# Antibody variants against mitochondrial glutaredoxin-2

Target, mitochondrial glutaredoxin-2: MGNSVSTVGLSNDTAANQIQEIISDNCVVIFSKTTCPYCNMAKKLFEDMNINYTAVELDINTNGSQFQDILEQMTGGRTVPRVFVNGTFVGGATDTKRLHEEGKLLPLVHQCQVKGKTQTAM

Starting Fv, with heavy (HC) and light (LC) chains each numbered sequentially: VH: QVQLVQSGAEVKKPGSSVKVSCKASGGIFEISLYSWVRQAPGQGLEYLGYILPLNELTNYNEKFKGRVTITADKSTSTAYMELSSLRSEDTAVYYCARQQQKGFFFFEGFDVWGQGTMVTVSS VL: DVVMTQSPLSLPVTLGQPASISCRSSQSLLLFNGYTSLNWFQQRPGQSPRRLIYKVSNRASGVPDRFSGSGSGTDFTLKISRVEAEDVGVYYCMQSLQGTATFGQGTKLEIK

Predicted starting complex, target first:
Amino acid sequence: MGNSVSTVGLSNDTAANQIQEIISDNCVVIFSKTTCPYCNMAKKLFEDMNINYTAVELDINTNGSQFQDILEQMTGGRTVPRVFVNGTFVGGATDTKRLHEEGKLLPLVHQCQVKGKTQTAM
Amino acid sequence: QVQLVQSGAEVKKPGSSVKVSCKASGGIFEISLYSWVRQAPGQGLEYLGYILPLNELTNYNEKFKGRVTITADKSTSTAYMELSSLRSEDTAVYYCARQQQKGFFFFEGFDVWGQGTMVTVSS
Amino acid sequence: DVVMTQSPLSLPVTLGQPASISCRSSQSLLLFNGYTSLNWFQQRPGQSPRRLIYKVSNRASGVPDRFSGSGSGTDFTLKISRVEAEDVGVYYCMQSLQGTATFGQGTKLEIK
């Protein structure tokens, strides 16, 4: 990946590694924007279940647009939210809500849920 | 745990198409990758492609691009592989297999395999 | 494309003796965070393949501890410490870098 002077911030490999570390180190991760109603829906879903989550706010992150480009490669979509549980992409807000309504979301969370995410080379 | 059950054997003529189904039970169909691998008689394993049912994201082996189409039906938890313009060289057992992606391009191999579907292409 | 090369392609072994299978990739399988998508599969006669080893050295559920994997970069090894009759079959290494899987040619293990 090419690098640039001060206006780029991170190489694409370094940004991908940061995303990988975030989703590996935290049981529930929501890549989000602070002004996004669907992002608030996803956050509220986990809040209502008393499940801790890590939100990465792409609209206030210096590398937010770069993170969105990488998330598009990873998930097939550039929209927010992008929700990960135990390192696995589970969709956007409506996908995550559907998994919850079908009783599939909580079992995934329980695979990695401790107060804060346990490292899970399991 | 997860099981994959495939449709039955097929006998096809050259130039036709075949569509093989792979029904998943257990697990969460939408968030796993469903891949197709074939094995010609007495030969090794050859990857065809995958689908992520959640958003229908696909990837195809370049050798088969243009002839293979992989689809999924979330309502029946079933993945499909269709191979067109069949030739005698396409005679093989076709397997579906699940793989999990953990993060950026981290693939944990095919942890569950279907029983295989024999496709015979002969005049 | 990544090419996976196994050796030997045929491996006759006496029961109770160790066996070793080599797999070499045409390019490094090491990813940016130390992850390596190198897997081993066993295919018994007439059966579907089953996963033995993932991430170089992790045994899949239900795989006996006589199977072990090792290696790094481009060179990988599957070892069976004491071959049993049920180990007859074909063994494949596989890489899945960038989502496209590539298999080695297979190694046929037989009891002599």

Every structure and every effect on binding described here comes from computation, not experiment.

## Round 1: HC I31Y

HC I31, in CDR-H1, rests against target T88, V90 and L108. With tyrosine there, the modelled interface deteriorates sharply. The variant has no reliable pose, but a plausible reason is that the large ring cannot fit a patch suited to a compact aliphatic group.

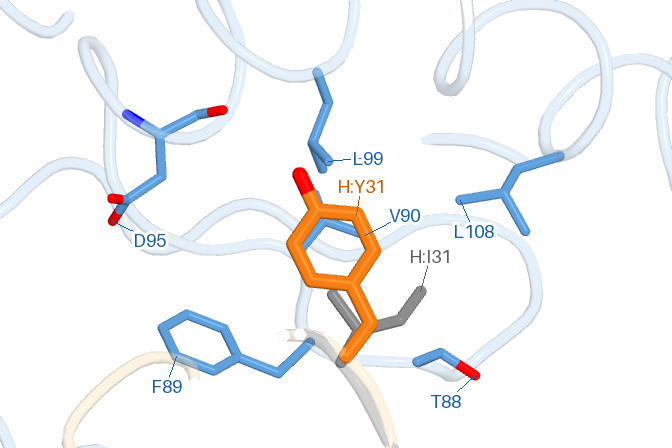
HC I31Y laid onto the earlier pose, with the old side chain gray, the new one orange, and target residues including T88, V90 and L108 blue. Each close-up shows one of several predicted models, with close polar atoms joined by dashes; the text counts only contacts that most of the models share.

## Round 2: HC L57A + HC F104Y

In CDR-H2, HC L57 touches target G76. In CDR-H3, HC F104 lies against target A16, I70 and M74, and its backbone hydrogen-bonds to Q20. The prediction is essentially unchanged, so the starting design remains the parent sequence.

Alanine makes no lasting contact, while tyrosine keeps the ring's contacts and adds a hydrogen bond to target Q73. The two effects may cancel.

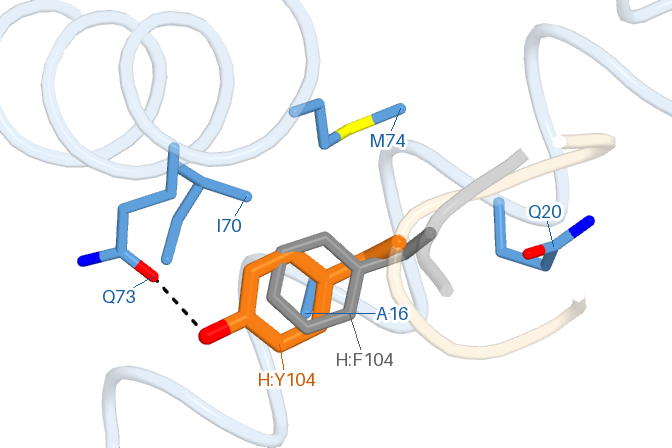
HC F104Y with target A16, Q20, I70, Q73 and M74.

## Round 3: HC L54N

HC L54, in CDR-H2, sits on target strand residues F89 and V90 and helix residue D95. The swap brings a large predicted loss. No dependable pose emerges, though a polar amide is probably a poor substitute for leucine on this largely nonpolar surface.

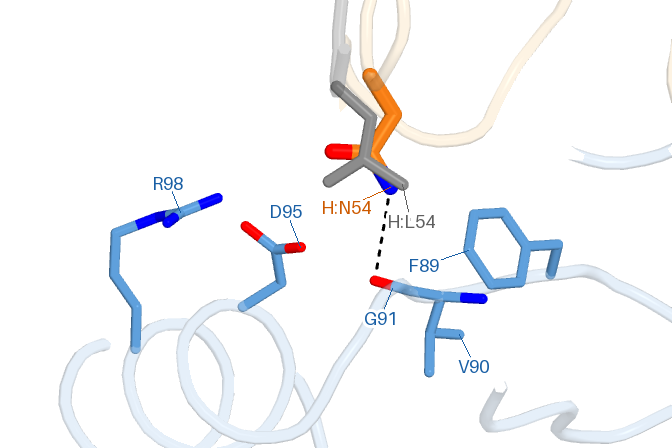
HC L54N near target F89, V90 and D95.

## Round 4: HC N55H

Next along the loop, HC N55 hydrogen-bonds to the backbone of target T75. The modelled interface deteriorates greatly with histidine. The binder's placement becomes uncertain, perhaps because the bulkier ring cannot reproduce the geometry of that bond.

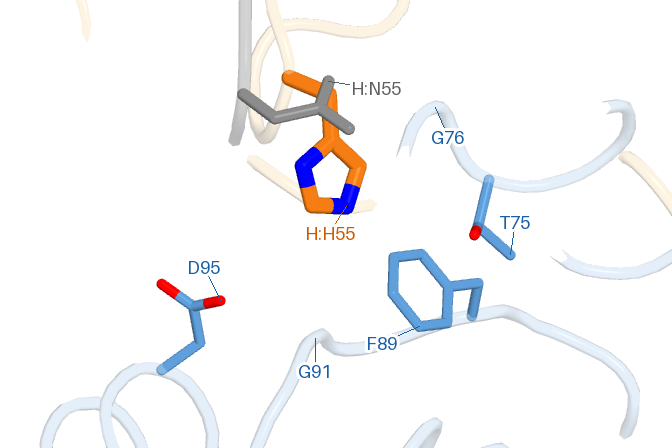
HC N55H near target T75, G76 and F89.

## Round 5: HC L54Q

Glutamine replaces the leucine that covers target F89, V90 and D95. The result is a predicted loss. HC Q54 still touches target V90 and D95 and hydrogen-bonds to the V90 backbone, but leaves F89. The new bond apparently does not repay the lost hydrophobic packing.

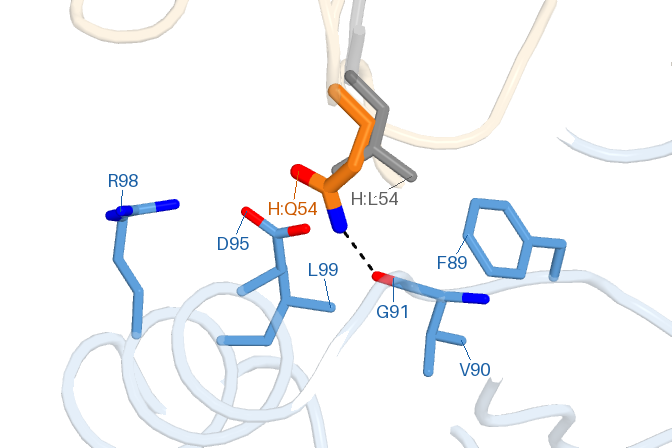
HC L54Q beside target F89, V90 and D95.

## Round 6: HC F104N

This swap removes the ring lying against target A16, I70 and M74. A large predicted loss follows. Asparagine only grazes target Q20, and a new contact between LC Y35 and that residue does not compensate. The ring is probably a hydrophobic anchor for CDR-H3.

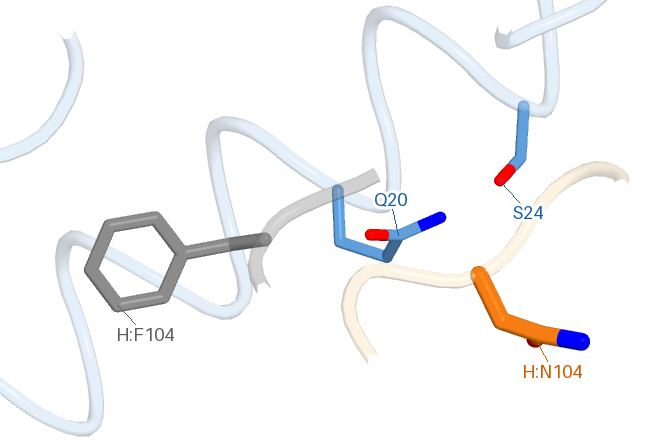
HC F104N with target Q20 and S24, the old binder laid onto the new pose.

## Round 7: HC N55E + HC F105H

HC N55 bonds to the target T75 backbone, while HC F105 in CDR-H3 merely brushes target Q73. The modelled interface improves, and both swaps enter the parent sequence.

HC E55 forms a salt bridge with target R82, hydrogen-bonds to the G77 backbone and leans on F89, although it lies near the negative D95. HC H105 hardly reaches target Q20. Elsewhere, HC E30 switches its salt bridge from target K104 to R98, HC Q101 meets target M74, and HC K74 no longer sits near the like-charged target R98. Glutamate looks the likelier contributor, but neither swap is tested alone.

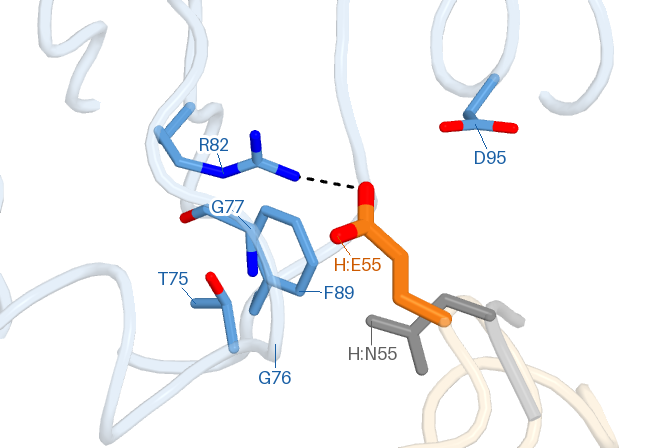
HC N55E among target G77, R82, F89 and D95.

## Round 8: LC F32G

LC F32, in CDR-L1, rests on target N17. Removing its side chain leaves the modelled interface about level, and the swap is not kept. Glycine holds no stable contact, which suggests that the ring contributes little.

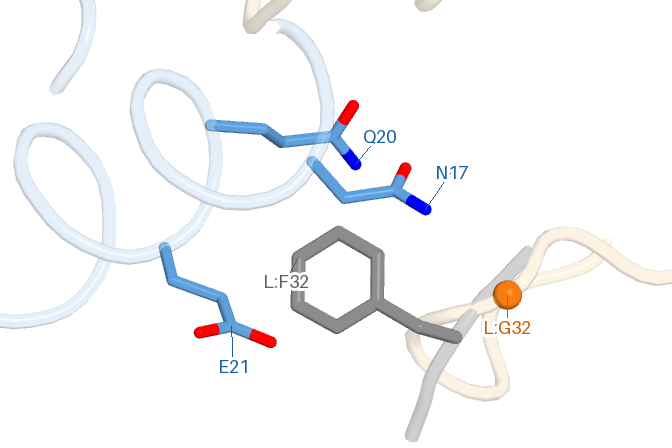
LC F32G near target N17, Q20 and E21.

## Round 9: HC Q101M

HC Q101, in CDR-H3, lies against target M74. Methionine causes a large predicted loss. It only skims target M74 and G87 to F89. Meanwhile, the hydrogen bonds from HC E55 to target G77 and from HC K102 to target T88 disappear, as does the HC L57 contact with target T75. The polar amide may help seat both loops, a job that extra hydrophobicity cannot do.

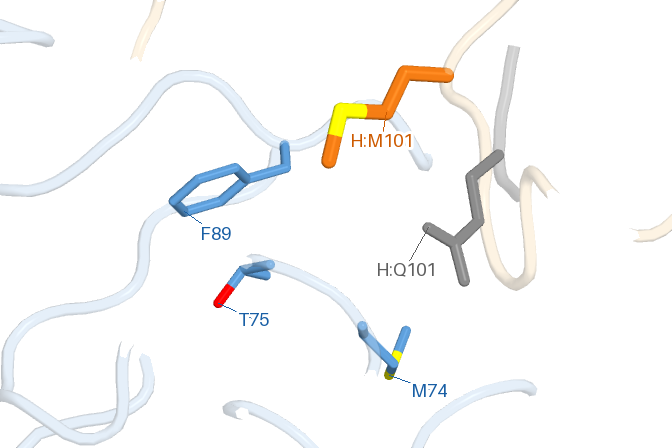
HC Q101M with target M74, T75 and F89.

## Round 10: HC H105Y

HC H105 has only a glancing contact with target Q20. Tyrosine gives a predicted gain and joins the parent sequence. It lies along target A16, N17 and Q20, hydrogen-bonding to N17 and, through its backbone, to Q20. The longer aromatic side chain seems to reach a helix face that histidine misses, outweighing the lost packing of HC Q101 against target M74.

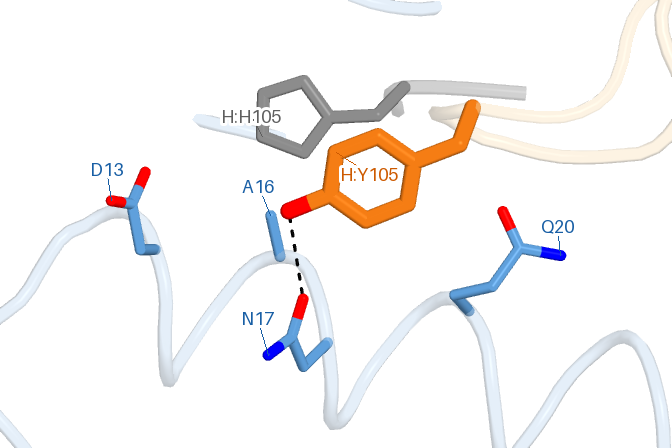
HC H105Y with target D13, A16, N17 and Q20.

## Round 11: HC G27H + HC Y105W

HC G27, in CDR-H1, scarcely meets target K104, while HC Y105 covers target A16, N17 and Q20. There is no clear predicted gain or loss, so the parent sequence stands.

Histidine finds no steady partner. Tryptophan keeps both hydrogen bonds and the packing against target A16 and Q20, so this site appears to tolerate a larger ring.

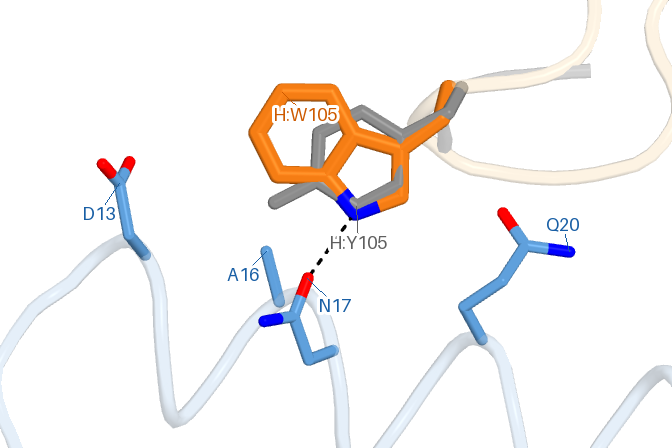
HC Y105W with target D13, A16, N17 and Q20.

## Round 12: HC L57S

HC L57 now contacts target T75 and G76, where a helix gives way to a loop. The modelled interface deteriorates with serine. The small side chain only brushes target T75, and HC E55 loses its bond to target G77. Leucine may both cover this surface and steady the nearby glutamate.

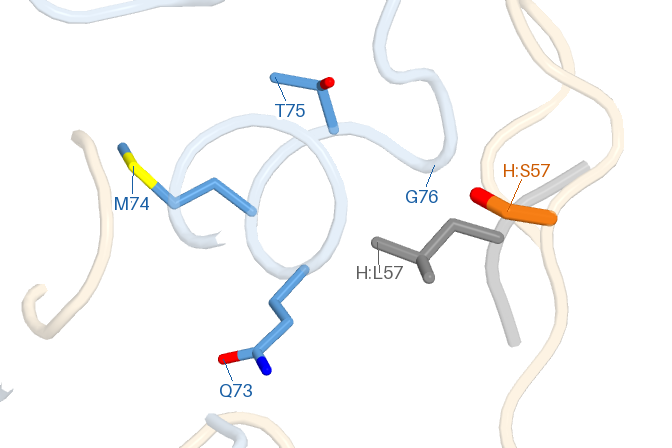
HC L57S near target M74, T75 and G76.

## Round 13: HC L54N

In the current parent sequence, HC L54 touches target F89, V90, G91 and D95. Asparagine again gives a predicted loss, though a less severe one than in round 3.

It bonds to the target V90 backbone but keeps packing only with D95. The bonds from HC E55 to target G77 and HC Y105 to target N17 also vanish. As with glutamine, a polar bond seems unable to replace nonpolar coverage.

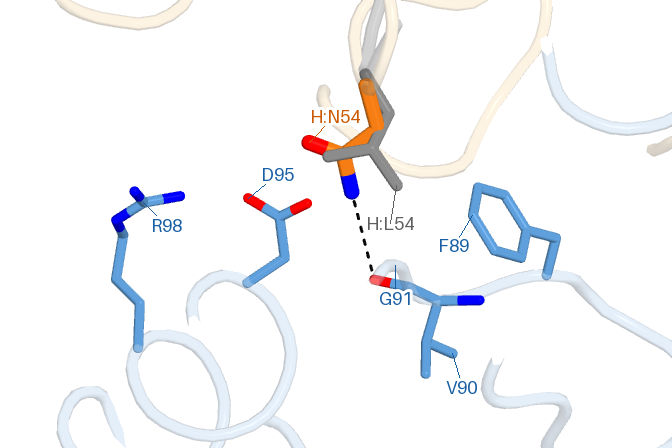
HC L54N beside target F89, V90, G91 and D95.

## Round 14: HC F104Y

HC F104 still sits against target A16, I70 and M74, with its backbone bonded to Q20. The modelled interface improves, and tyrosine is carried forward.

Those contacts persist, and the hydroxyl adds a bond to target Q73. HC Q100 also gains a bond to target T88, and HC Q101 one to the target M74 backbone. The benefit probably comes from adding polarity without sacrificing packing. HC L57A may have masked it in round 2, although the parent sequence also differed.

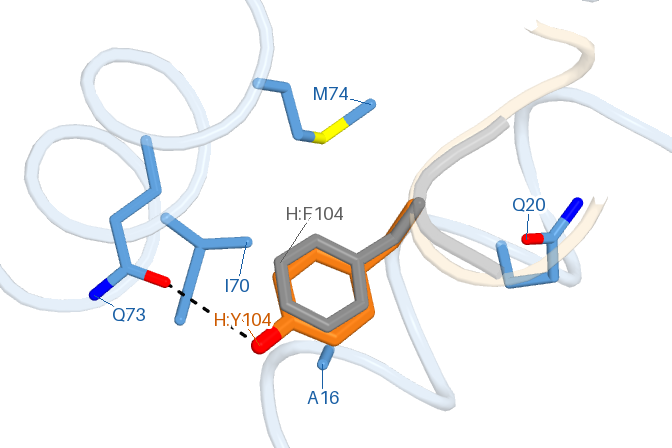
HC F104Y among target A16, Q20, I70, Q73 and M74.

## What the predictions favor

The best design carries HC N55E + HC F104Y + HC F105Y, a large predicted gain over the start, and its interface is confidently modelled.

Final sequence: VH: QVQLVQSGAEVKKPGSSVKVSCKASGGIFEISLYSWVRQAPGQGLEYLGYILPLEELTNYNEKFKGRVTITADKSTSTAYMELSSLRSEDTAVYYCARQQQKGYYFFEGFDVWGQGTMVTVSS VL: DVVMTQSPLSLPVTLGQPASISCRSSQSLLLFNGYTSLNWFQQRPGQSPRRLIYKVSNRASGVPDRFSGSGSGTDFTLKISRVEAEDVGVYYCMQSLQGTATFGQGTKLEIK

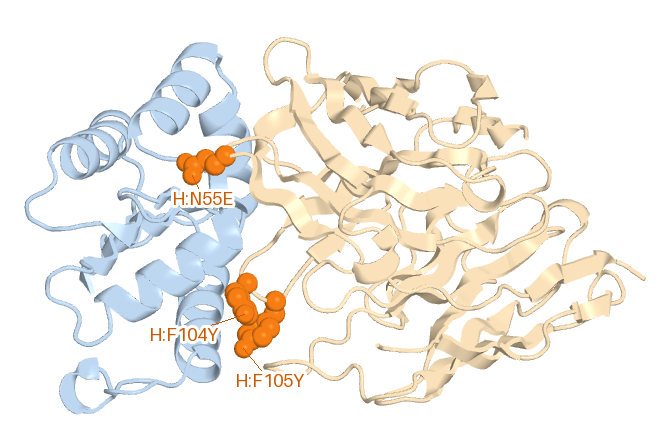
The final complex, with the target pale blue, the binder pale orange, and side chains that differ from the start as orange spheres.

The predictions favor an interface carried by the heavy chain, with LC F32 apparently dispensable. The target strand from T88 to G91 suits aliphatic side chains, namely HC I31 and HC L54, while HC L57 covers target T75 and G76. At HC 55, glutamate pairs with target R82, though its benefit is seen only in a double swap.

In CDR-H3, the favored side chains combine a ring with hydrogen bonding: HC Y104 against target A16, I70, M74 and Q73, and HC Y105, or perhaps tryptophan, along the target helix from A16 to Q20. HC 101 fares better as glutamine than as methionine.

The predictions argue against bulky rings at HC 31 and 55, amides at HC 54, and small polar residues at HC 57 and 104. On this target, a new hydrogen bond is expected to help most when the existing hydrophobic packing stays intact.